# Fitting a minibinder to an archaeal HrcA-domain protein

An exposed β-strand edge poses a chemical problem: its backbone needs hydrogen-bond partners, while the greasy and polar side chains around it need different kinds of company. Here that edge belongs to a winged helix-turn-helix transcription repressor HrcA DNA-binding domain-containing protein from an ANME-2 cluster archaeon. Every structure and binding outcome below is computed, and none comes from a measurement.

Target: MNLSLTQEKILSNLIYLYNKNDRPLQASEVAKTTGLNVGTIRNHMQILKMLKMTKGITGPKGGYIPTSKAFNGYSPNNKSNLNMYLNKIKLKDVTICEIRLNPKDNSTYSGSIKIIGNMEYFSVGDTVTIQTPNNNSSMIKGIITGRDFNTNTLFSSPIEILVE

Starting 72-residue binder: MSGLDVTITFLPLGGVLVEVSFDDDDDDDDLEKKIKFAAKFVRLVFNQYAENGLGEKIDEKDAIEYVKERLQ

Co-folded model of the target and the binder:
């Protein structure tokens, strides 16, 4: 069963907010973090409730909570369809969880790439490239400036965002 | 170009979360350029997931609006 990207975004934000706040969340709170309007959140929440991914709680302290199915059906590991290359060699056992970008000038950034996989592959000065699998074009290219083994995070500057 | 942070989190089941923040002291021209850069990345990620059956493609206008709705 696959949720739509919008439903994934709503459910993942609900799980995040619930873990952070430990209480039911109102549609307006999810709207604030997703950038979607409240009506859109409510419409998708009804679908998510039918799929048993969320549960509505009535009353003044009510809102939505994720169900055990949502927690159990979602892997604790993040997943992407993006491929990582290290010095032009594709890494099969590295999953990209998060990319943070901070602009430096018009076309370059600094930032970080959080992964699941063996951090020992990477050294300062290595070039990493992130590509989409379908059109085989580079999306992000960066030079590693540091590593944090506690958070499995690669720091990079400069980072270039490549567009076709 | 300072004050714009774009965070893309890749979620279970192929979902994606994009968070955008900026400093209040950017002028309007710098902000518009930053929004367009973020929108290009958002569009690339969303359309890549749509090609794998995980959502719908978005155009540039929708990606810009998505980024604008996420600004603080």
């Amino acid at each position: 069963m696959n949720l739509s990207l919008t439903q994934e975004k709503i459910l993942s934000n609900l799980i995040y907010l619930y873990n952070k706040n430990d209480r039911p969340l109102q549609a307006s709170e999810v709207a604030k973090t997703t950038g979607l309007n409240v009506g859109t959140i409510r419409n998708h929440m009804q679908i998510l409730k039918m799929l048993k991914m969320t549960k509505g709680i009535t009353g003044p302290k009510g809102g939505y909570i994720p169900t055990s199915k949502a927690f159990n059906g979602y892997s604790p590991n993040n997943k992407s369809n993006l491929n990582m290359y290290l010095n032009k060699i594709k890494l099969k056992d590295v999953t990209i969880c998060e990319i943070r970008l901070n602009p430096k000038d018009n076309s370059t950034y600094s930032g970080s790439i959080k992964i699941i996989g063996n951090m020992e592959y990477f050294s300062v000065g290595d070039t990493v490239t992130i590509q989409t699998p379908n059109n085989n074009s580079s999306m992000i290219k960066g030079i590693i400036t540091g590593r944090d083994f506690n958070t499995n995070t690669l720091f990079s500057s400069p980072i270039e965002i490549l567009v076709e | 170009m300072s004050g714009l942070d774009v965070t893309i989190t890749f979620l279970p089941l192929g979902g994606v979360l994009v968070e955008v923040s900026f400093d209040d002291d950017d002028d309007d021209d710098d902000l518009e350029k930053k929004i367009k850069f973020a929108a290009k990345f958002v569009r690339l990620v969303f359309n890549q997931y749509a090609e794998n059956g995980l959502g719908e493609k978005i155009d540039e206008k929708d990606a810009i609006e998505y980024v604008k709705e996420r600004l603080q």

The binder's first strand pairs with target Cys97, Ile99 and Leu101, and its first helix lies alongside. Each round alters the running best, initially this starting design. Substituted residues always belong to the binder.

## The strands and their neighbours

Round 1. Leu11 packs against target Ser12, and Phe41 against target Leu101, Met139 and Ile140. Leu11Arg/Phe41Met would impair predicted recognition: true?

Prediction: True, recognition suffers. No reliable pose emerges. Losing the aromatic ring or adding charge could be responsible.

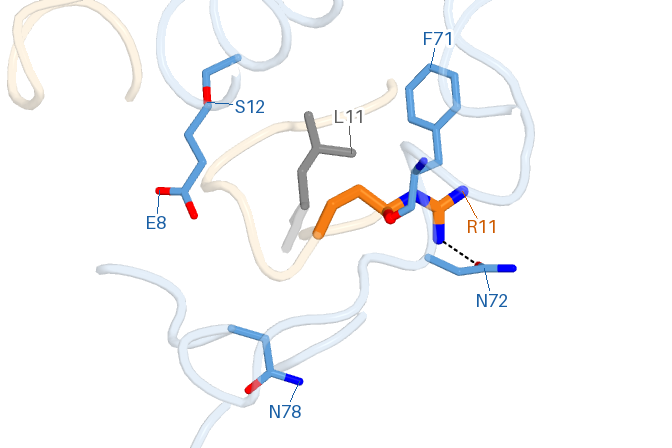
Leu11Arg near target Glu8 and Ser12, with the old side chain gray, the new one orange and target residues blue. Throughout, dashed lines are the polar contacts of just the one model drawn; some don't hold up in repeat predictions, and the text doesn't count them.

Round 2. Consider Val16Thr/Gln48Arg, where Val16 grazes target Lys9 and Gln48 rests on target Thr132 and Pro133. Does it raise, lower or preserve predicted binding?

Prediction: It lowers it. The placement becomes uncertain, so contacts cannot tell us which substitution is at fault.

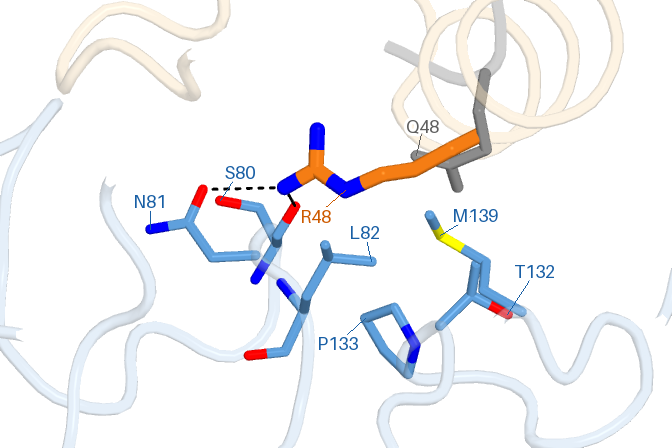
Gln48Arg near target Leu82, Thr132 and Pro133.

Round 3. Phe10 pairs with target Cys97 and packs among Ser80, Leu82, Ile96 and Ile99; Gly14 skims target Glu8. What does Phe10Ser/Gly14Glu do to predicted affinity?

Prediction: Affinity falls, and no dependable pose remains. Serine may leave a nonpolar patch uncovered, or glutamate may repel Glu8.

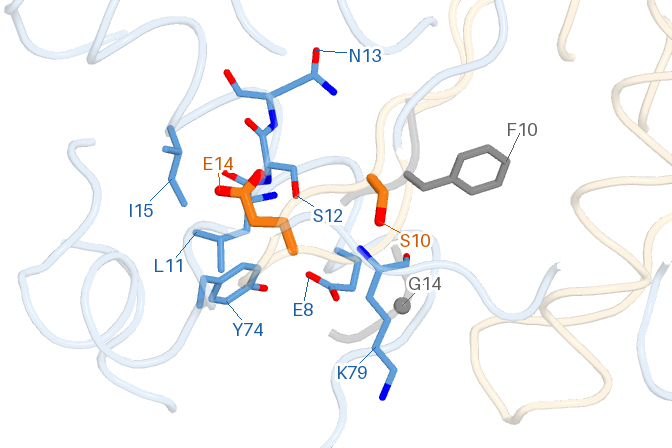
Phe10Ser/Gly14Glu laid onto the earlier pose, near target Glu8, Ser12 and Tyr74.

## The loops and periphery

Round 4. Loop residue Leu54 brushes target Leu5 and Asn81. What is the predicted binding consequence of Leu54Arg?

Prediction: Negligible. In a shifted pose, arginine only grazes target Glu8, Asn77 and Ser80, suggesting a peripheral position.

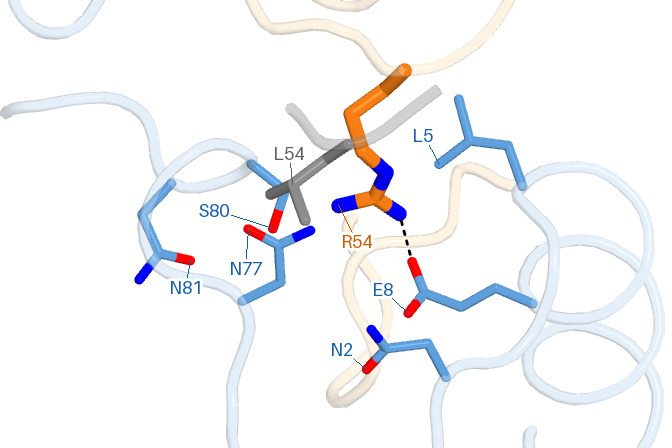
Leu54Arg near target Glu8, Asn77 and Ser80.

Round 5. Tyr66, in the second helix, hydrogen-bonds to target Lys9, while Leu54 makes its glancing contacts. How would you summarise predicted binding for Leu54Phe/Tyr66Leu?

Prediction: Essentially unaltered. The pose moves, Phe54 skims target Ser80, and Leu66 finds no lasting partner. The Lys9 bond appears dispensable.

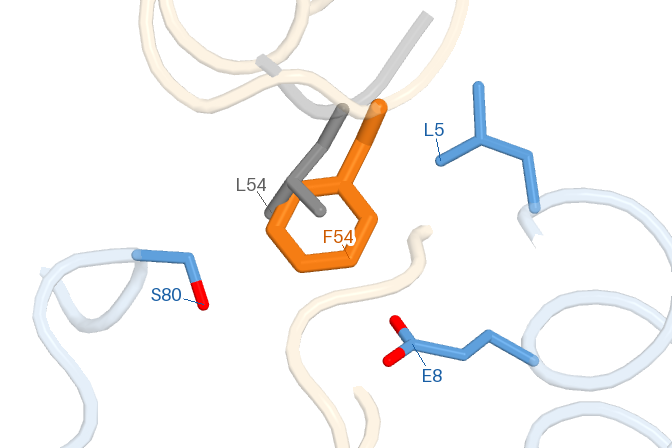
Leu54Phe near target Leu5, Glu8 and Ser80, with the old binder laid onto the new pose.

Round 6. Loop residue Leu13 packs against target Tyr74. Does Leu13Asp push predicted affinity up or down?

Prediction: Neither, it seems. Aspartate brushes target Lys9, Ser12 and Asn13. As the binder shifts, its Phe37 gains target Pro103 and Tyr109, perhaps offsetting lost contacts.

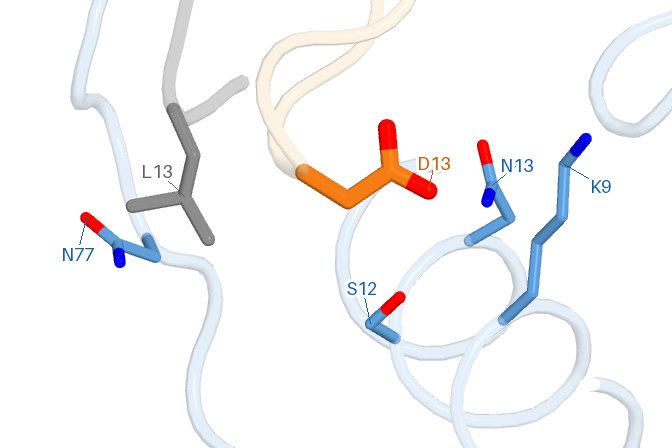
Leu13Asp near target Lys9, Ser12 and Asn13, with the old binder laid onto the new pose.

Round 7. Tyr49, in the first helix, grazes target Lys79, Ser80 and Asn81, and Tyr66 bonds to target Lys9. Tyr49Lys/Tyr66Asn would impair predicted recognition: true?

Prediction: Not true; recognition stays about steady. In a shifted pose, Lys49 forms a salt bridge with target Glu8 and Asn66 loses contact. An exposed ion pair may gain little over hydration.

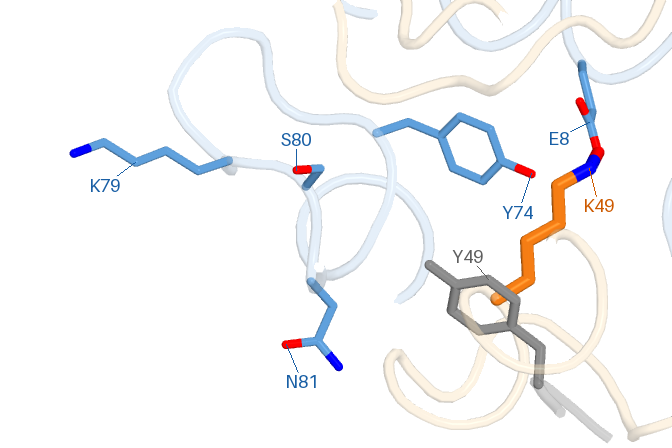
Tyr49Lys near target Glu8, Lys79 and Ser80.

Round 8. Consider Leu11Phe/Leu17Glu, where Leu11 rests on target Ser12 and Leu17 skims target Asn13 and Thr33. Is predicted binding raised, lowered or preserved?

Prediction: Roughly preserved. The pose shifts and neither new residue holds a contact, suggesting that these leucines contribute little here. The starting design remains the running best.

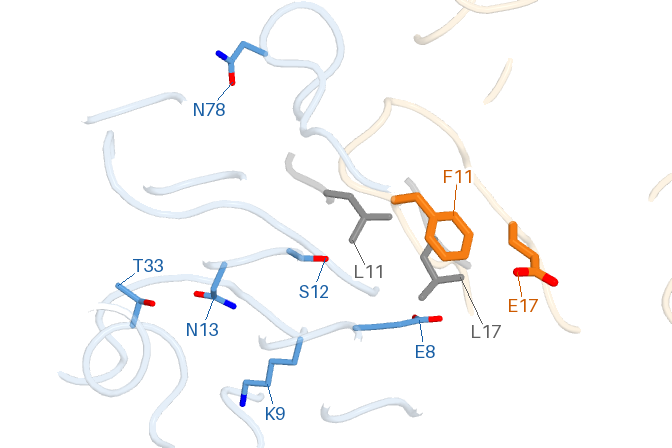
Leu11Phe/Leu17Glu near target Ser12, Asn13 and Thr33.

## Along the first helix and strand

Round 9. Strand residue Asp5 hydrogen-bonds to target Asn102; helix residue Lys34 has no stable partner. What does Asp5Thr/Lys34Gln do to predicted affinity?

Prediction: It raises it, giving a new running best. Thr5 packs against target Arg100 and Gln34 against target Pro103, while the shifted binder brings Phe37 onto target Tyr109. Threonine's preference for strands may help, but the two substitutions are not tested separately.

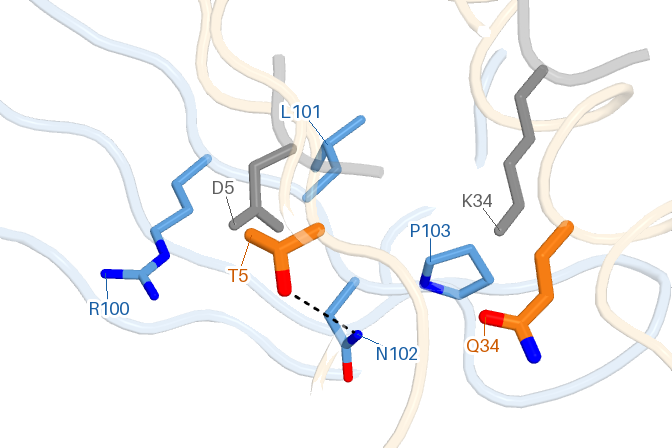
Asp5Thr/Lys34Gln near target Arg100, Asn102 and Pro103.

Round 10. Asp30, in the first helix, makes no steady contact. Which word describes the predicted binding consequence of Asp30Glu?

Prediction: Improvement, and it is carried forward. Glu30 reaches target Asn106, and the pose shifts so that binder Phe37 meets target Ile159 and Ile161. Greater reach and glutamate's better fit in helices are plausible reasons.

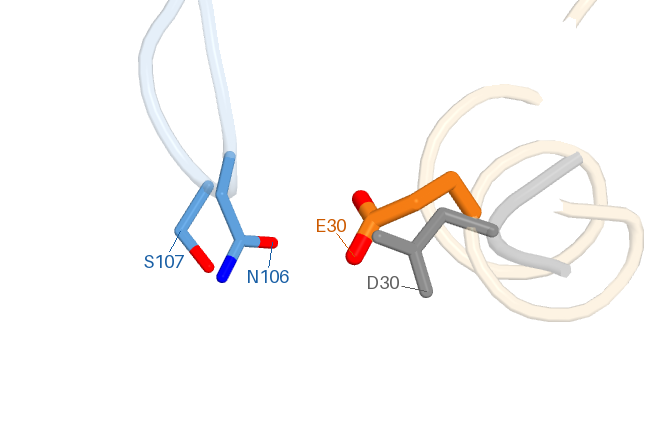
Asp30Glu near target Asn106 and Ser107, with the old binder laid onto the new pose.

Round 11. Glu19, in the second strand, has no lasting contact; Phe41 now sits among target Ile99, Leu101, Ile140 and Ile161. How would you summarise predicted binding for Glu19Ser/Phe41Tyr?

Prediction: Reduced. Ser19 also lacks a partner. In an altered pose, Tyr41 hydrogen-bonds to the backbone of target Ile99 but loses Ile161. Its hydroxyl may suit this greasy pocket poorly, though Glu19Ser could contribute.

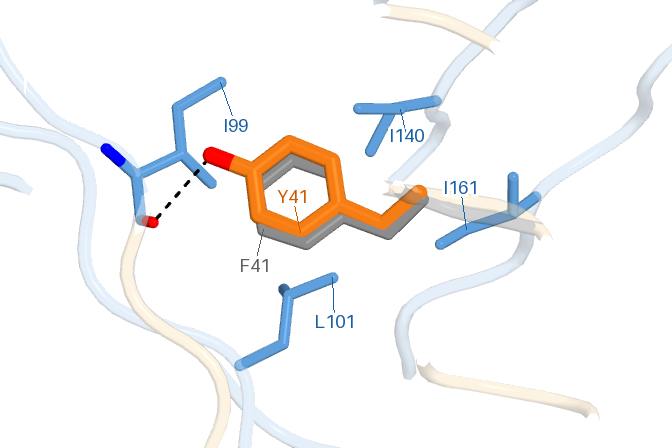
Phe41Tyr among target Ile99, Leu101, Ile140 and Ile161, with the old binder laid onto the new pose.

Round 12. Leu13 now just brushes target Lys9, and Glu30 packs against target Asn106. Does Leu13Asp/Glu30Arg push predicted affinity up or down?

Prediction: Up, and both join the running best. Asp13 still only brushes Lys9, whereas Arg30 adds a hydrogen bond to Asn106; binder Leu44 also gains target Leu82. The long hydrogen-bond donor is an attractive explanation, but it is never tested alone.

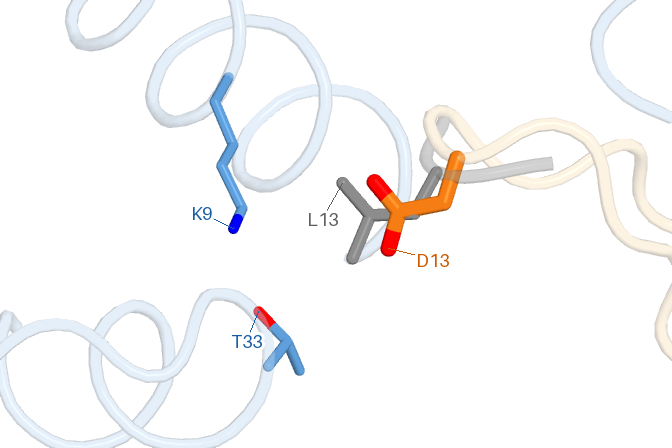
Leu13Asp near target Lys9 and Thr33.

Round 13. Arg30 bonds to target Asn106, and Arg43, further along the helix, lies against target Val163. Arg30Glu/Arg43Gln would impair predicted recognition: true?

Prediction: True, and severely. Neither replacement keeps a steady contact, and binder Phe37 and Lys40 lose target Ile159 and Ile161, respectively. The arginines may help seat the helix.

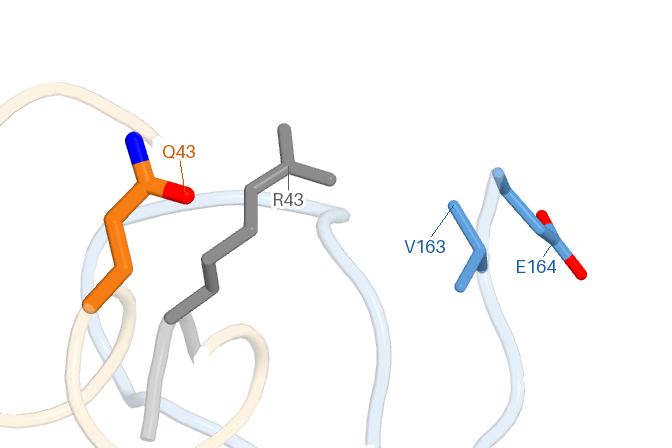
Arg43Gln near target Val163 and Glu164.

Round 14. Consider Arg43Gln/Asp62Glu, where Arg43 touches target Val163 and Asp62, in the second helix, has no stable partner. Does it raise, lower or preserve predicted binding?

Prediction: It lowers it sharply. Neither new residue holds a contact, and the same helix contacts disappear. Arg43Gln is the shared suspect, perhaps because glutamine is too short to cover Val163, although neither round isolates it.

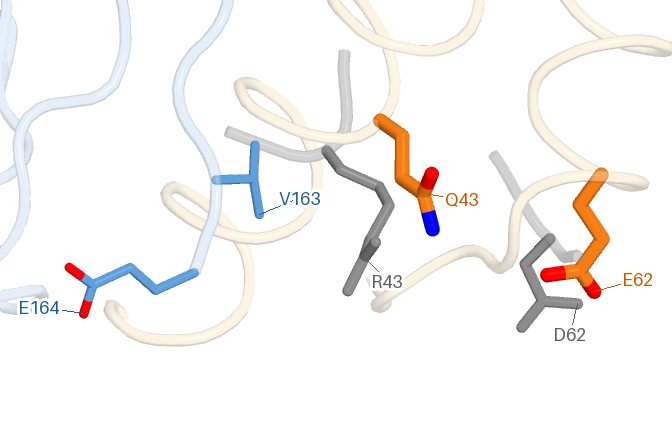
Arg43Gln/Asp62Glu, with target Val163 and Glu164 drawn.

## The amino terminus and interface rim

Round 15. Met1, at the binder's tip, makes no steady contact. What does Met1Ser do to predicted affinity?

Prediction: It lowers it greatly. Ser1 grazes target Pro103 and binder Leu44 loses target Leu82, but these small changes do not explain the drop.

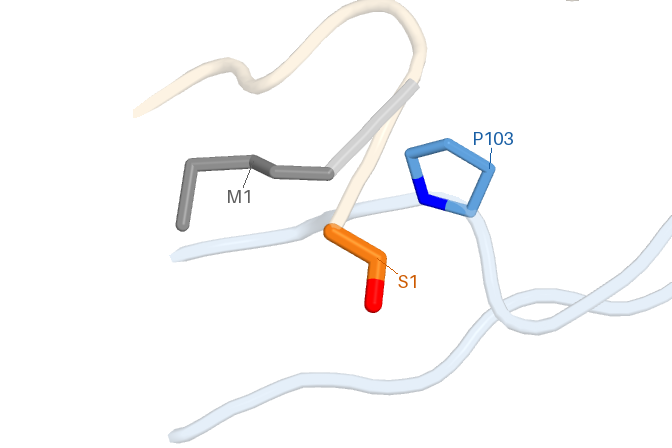
Met1Ser near target Pro103.

Round 16. Val6 pairs through its backbone with target Leu101; Gln48 packs against target Leu82, Thr132 and Pro133. How does Val6Ala/Gln48Ala affect predicted binding?

Prediction: Negligibly. Ala6 retains the pairing, which needs only backbone atoms, and Ala48 still touches Thr132.

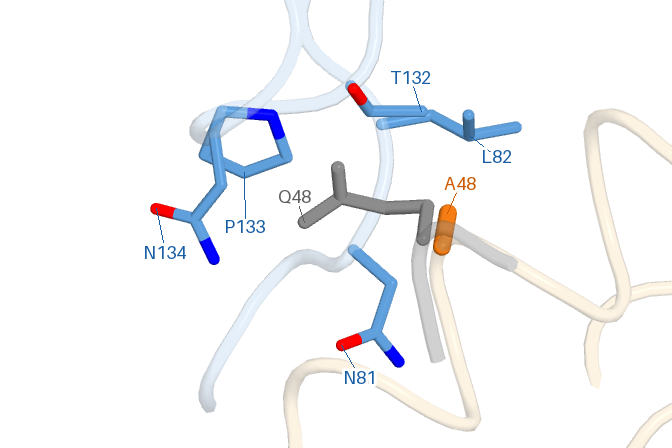
Gln48Ala near target Leu82, Thr132 and Pro133.

Round 17. The running best still has Gln48 against those same target residues. How would you summarise predicted binding for Gln48Ala alone?

Prediction: About unaltered. Ala48 keeps Thr132, while binder Tyr49 and Asn52 pick up target Asn81, possibly compensating for the lost packing. Gln48 stays.

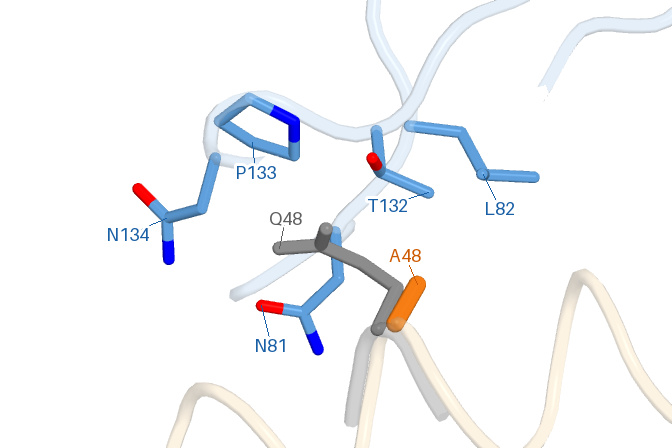
Gln48Ala near target Asn81, Leu82 and Thr132.

Round 18. Met1 lacks a stable partner, and Leu17, in the second strand, skims target Tyr16 and Lys20. Does Met1Ser/Leu17Ile push predicted affinity up or down?

Prediction: Far down. Ile17 packs against Tyr16 and Ser1 holds no contact, while binder Thr7 loses its bond to target Arg100 and the helix loses some packing. Met1Ser alone already gives a large decline, so Ile17 need not be to blame.

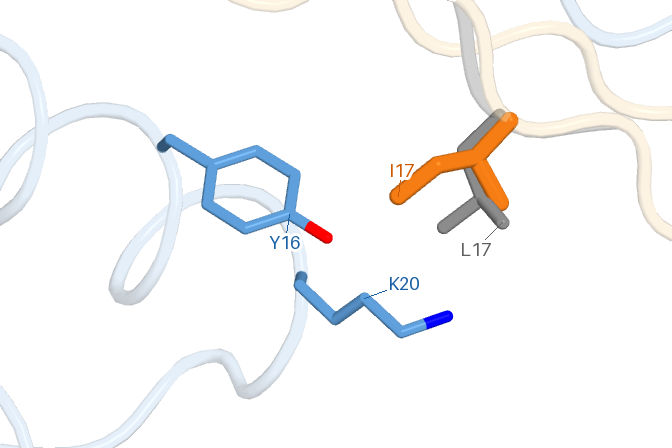
Leu17Ile near target Tyr16 and Lys20.

## What this target wants

The best design comes from round 12 and carries Asp5Thr/Leu13Asp/Asp30Arg/Lys34Gln. Its interface is confidently modelled, and its predicted binding is far better than at the start.

Final binder: MSGLTVTITFLPDGGVLVEVSFDDDDDDDRLEKQIKFAAKFVRLVFNQYAENGLGEKIDEKDAIEYVKERLQ

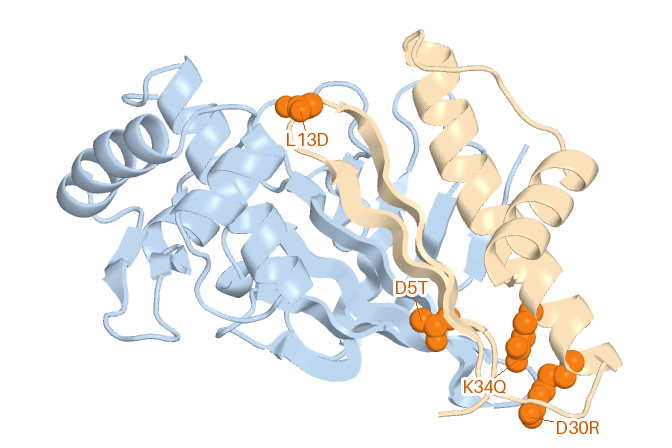
The final complex, with the target pale blue, the binder pale orange and side chains that differ from the start as orange spheres.

The predictions favor a strand whose positions 6, 8 and 10 pair with target Leu101, Ile99 and Cys97, backed by large nonpolar side chains. Binder Phe10 covers target Leu82 and Ile96, Phe41 fills the pocket of target Ile99, Leu101, Ile140 and Ile161, and Phe37 and Leu44 extend that cover toward target Tyr109 and Met139.

At the margins, they favor long side chains, with binder Arg30 reaching target Asn106 and Arg43 lying against target Val163, along with the neutral polar pair Thr5 and Gln34. Binder positions 6 and 48 tolerate alanine, and 49, 54 and 66 appear permissive in the starting design.

The predictions argue against replacing Phe10, Phe41 or Arg43, or placing arginine at 11 or 48, though all these warnings rest on paired substitutions. They also disfavor Met1Ser, for reasons the contacts leave unexplained.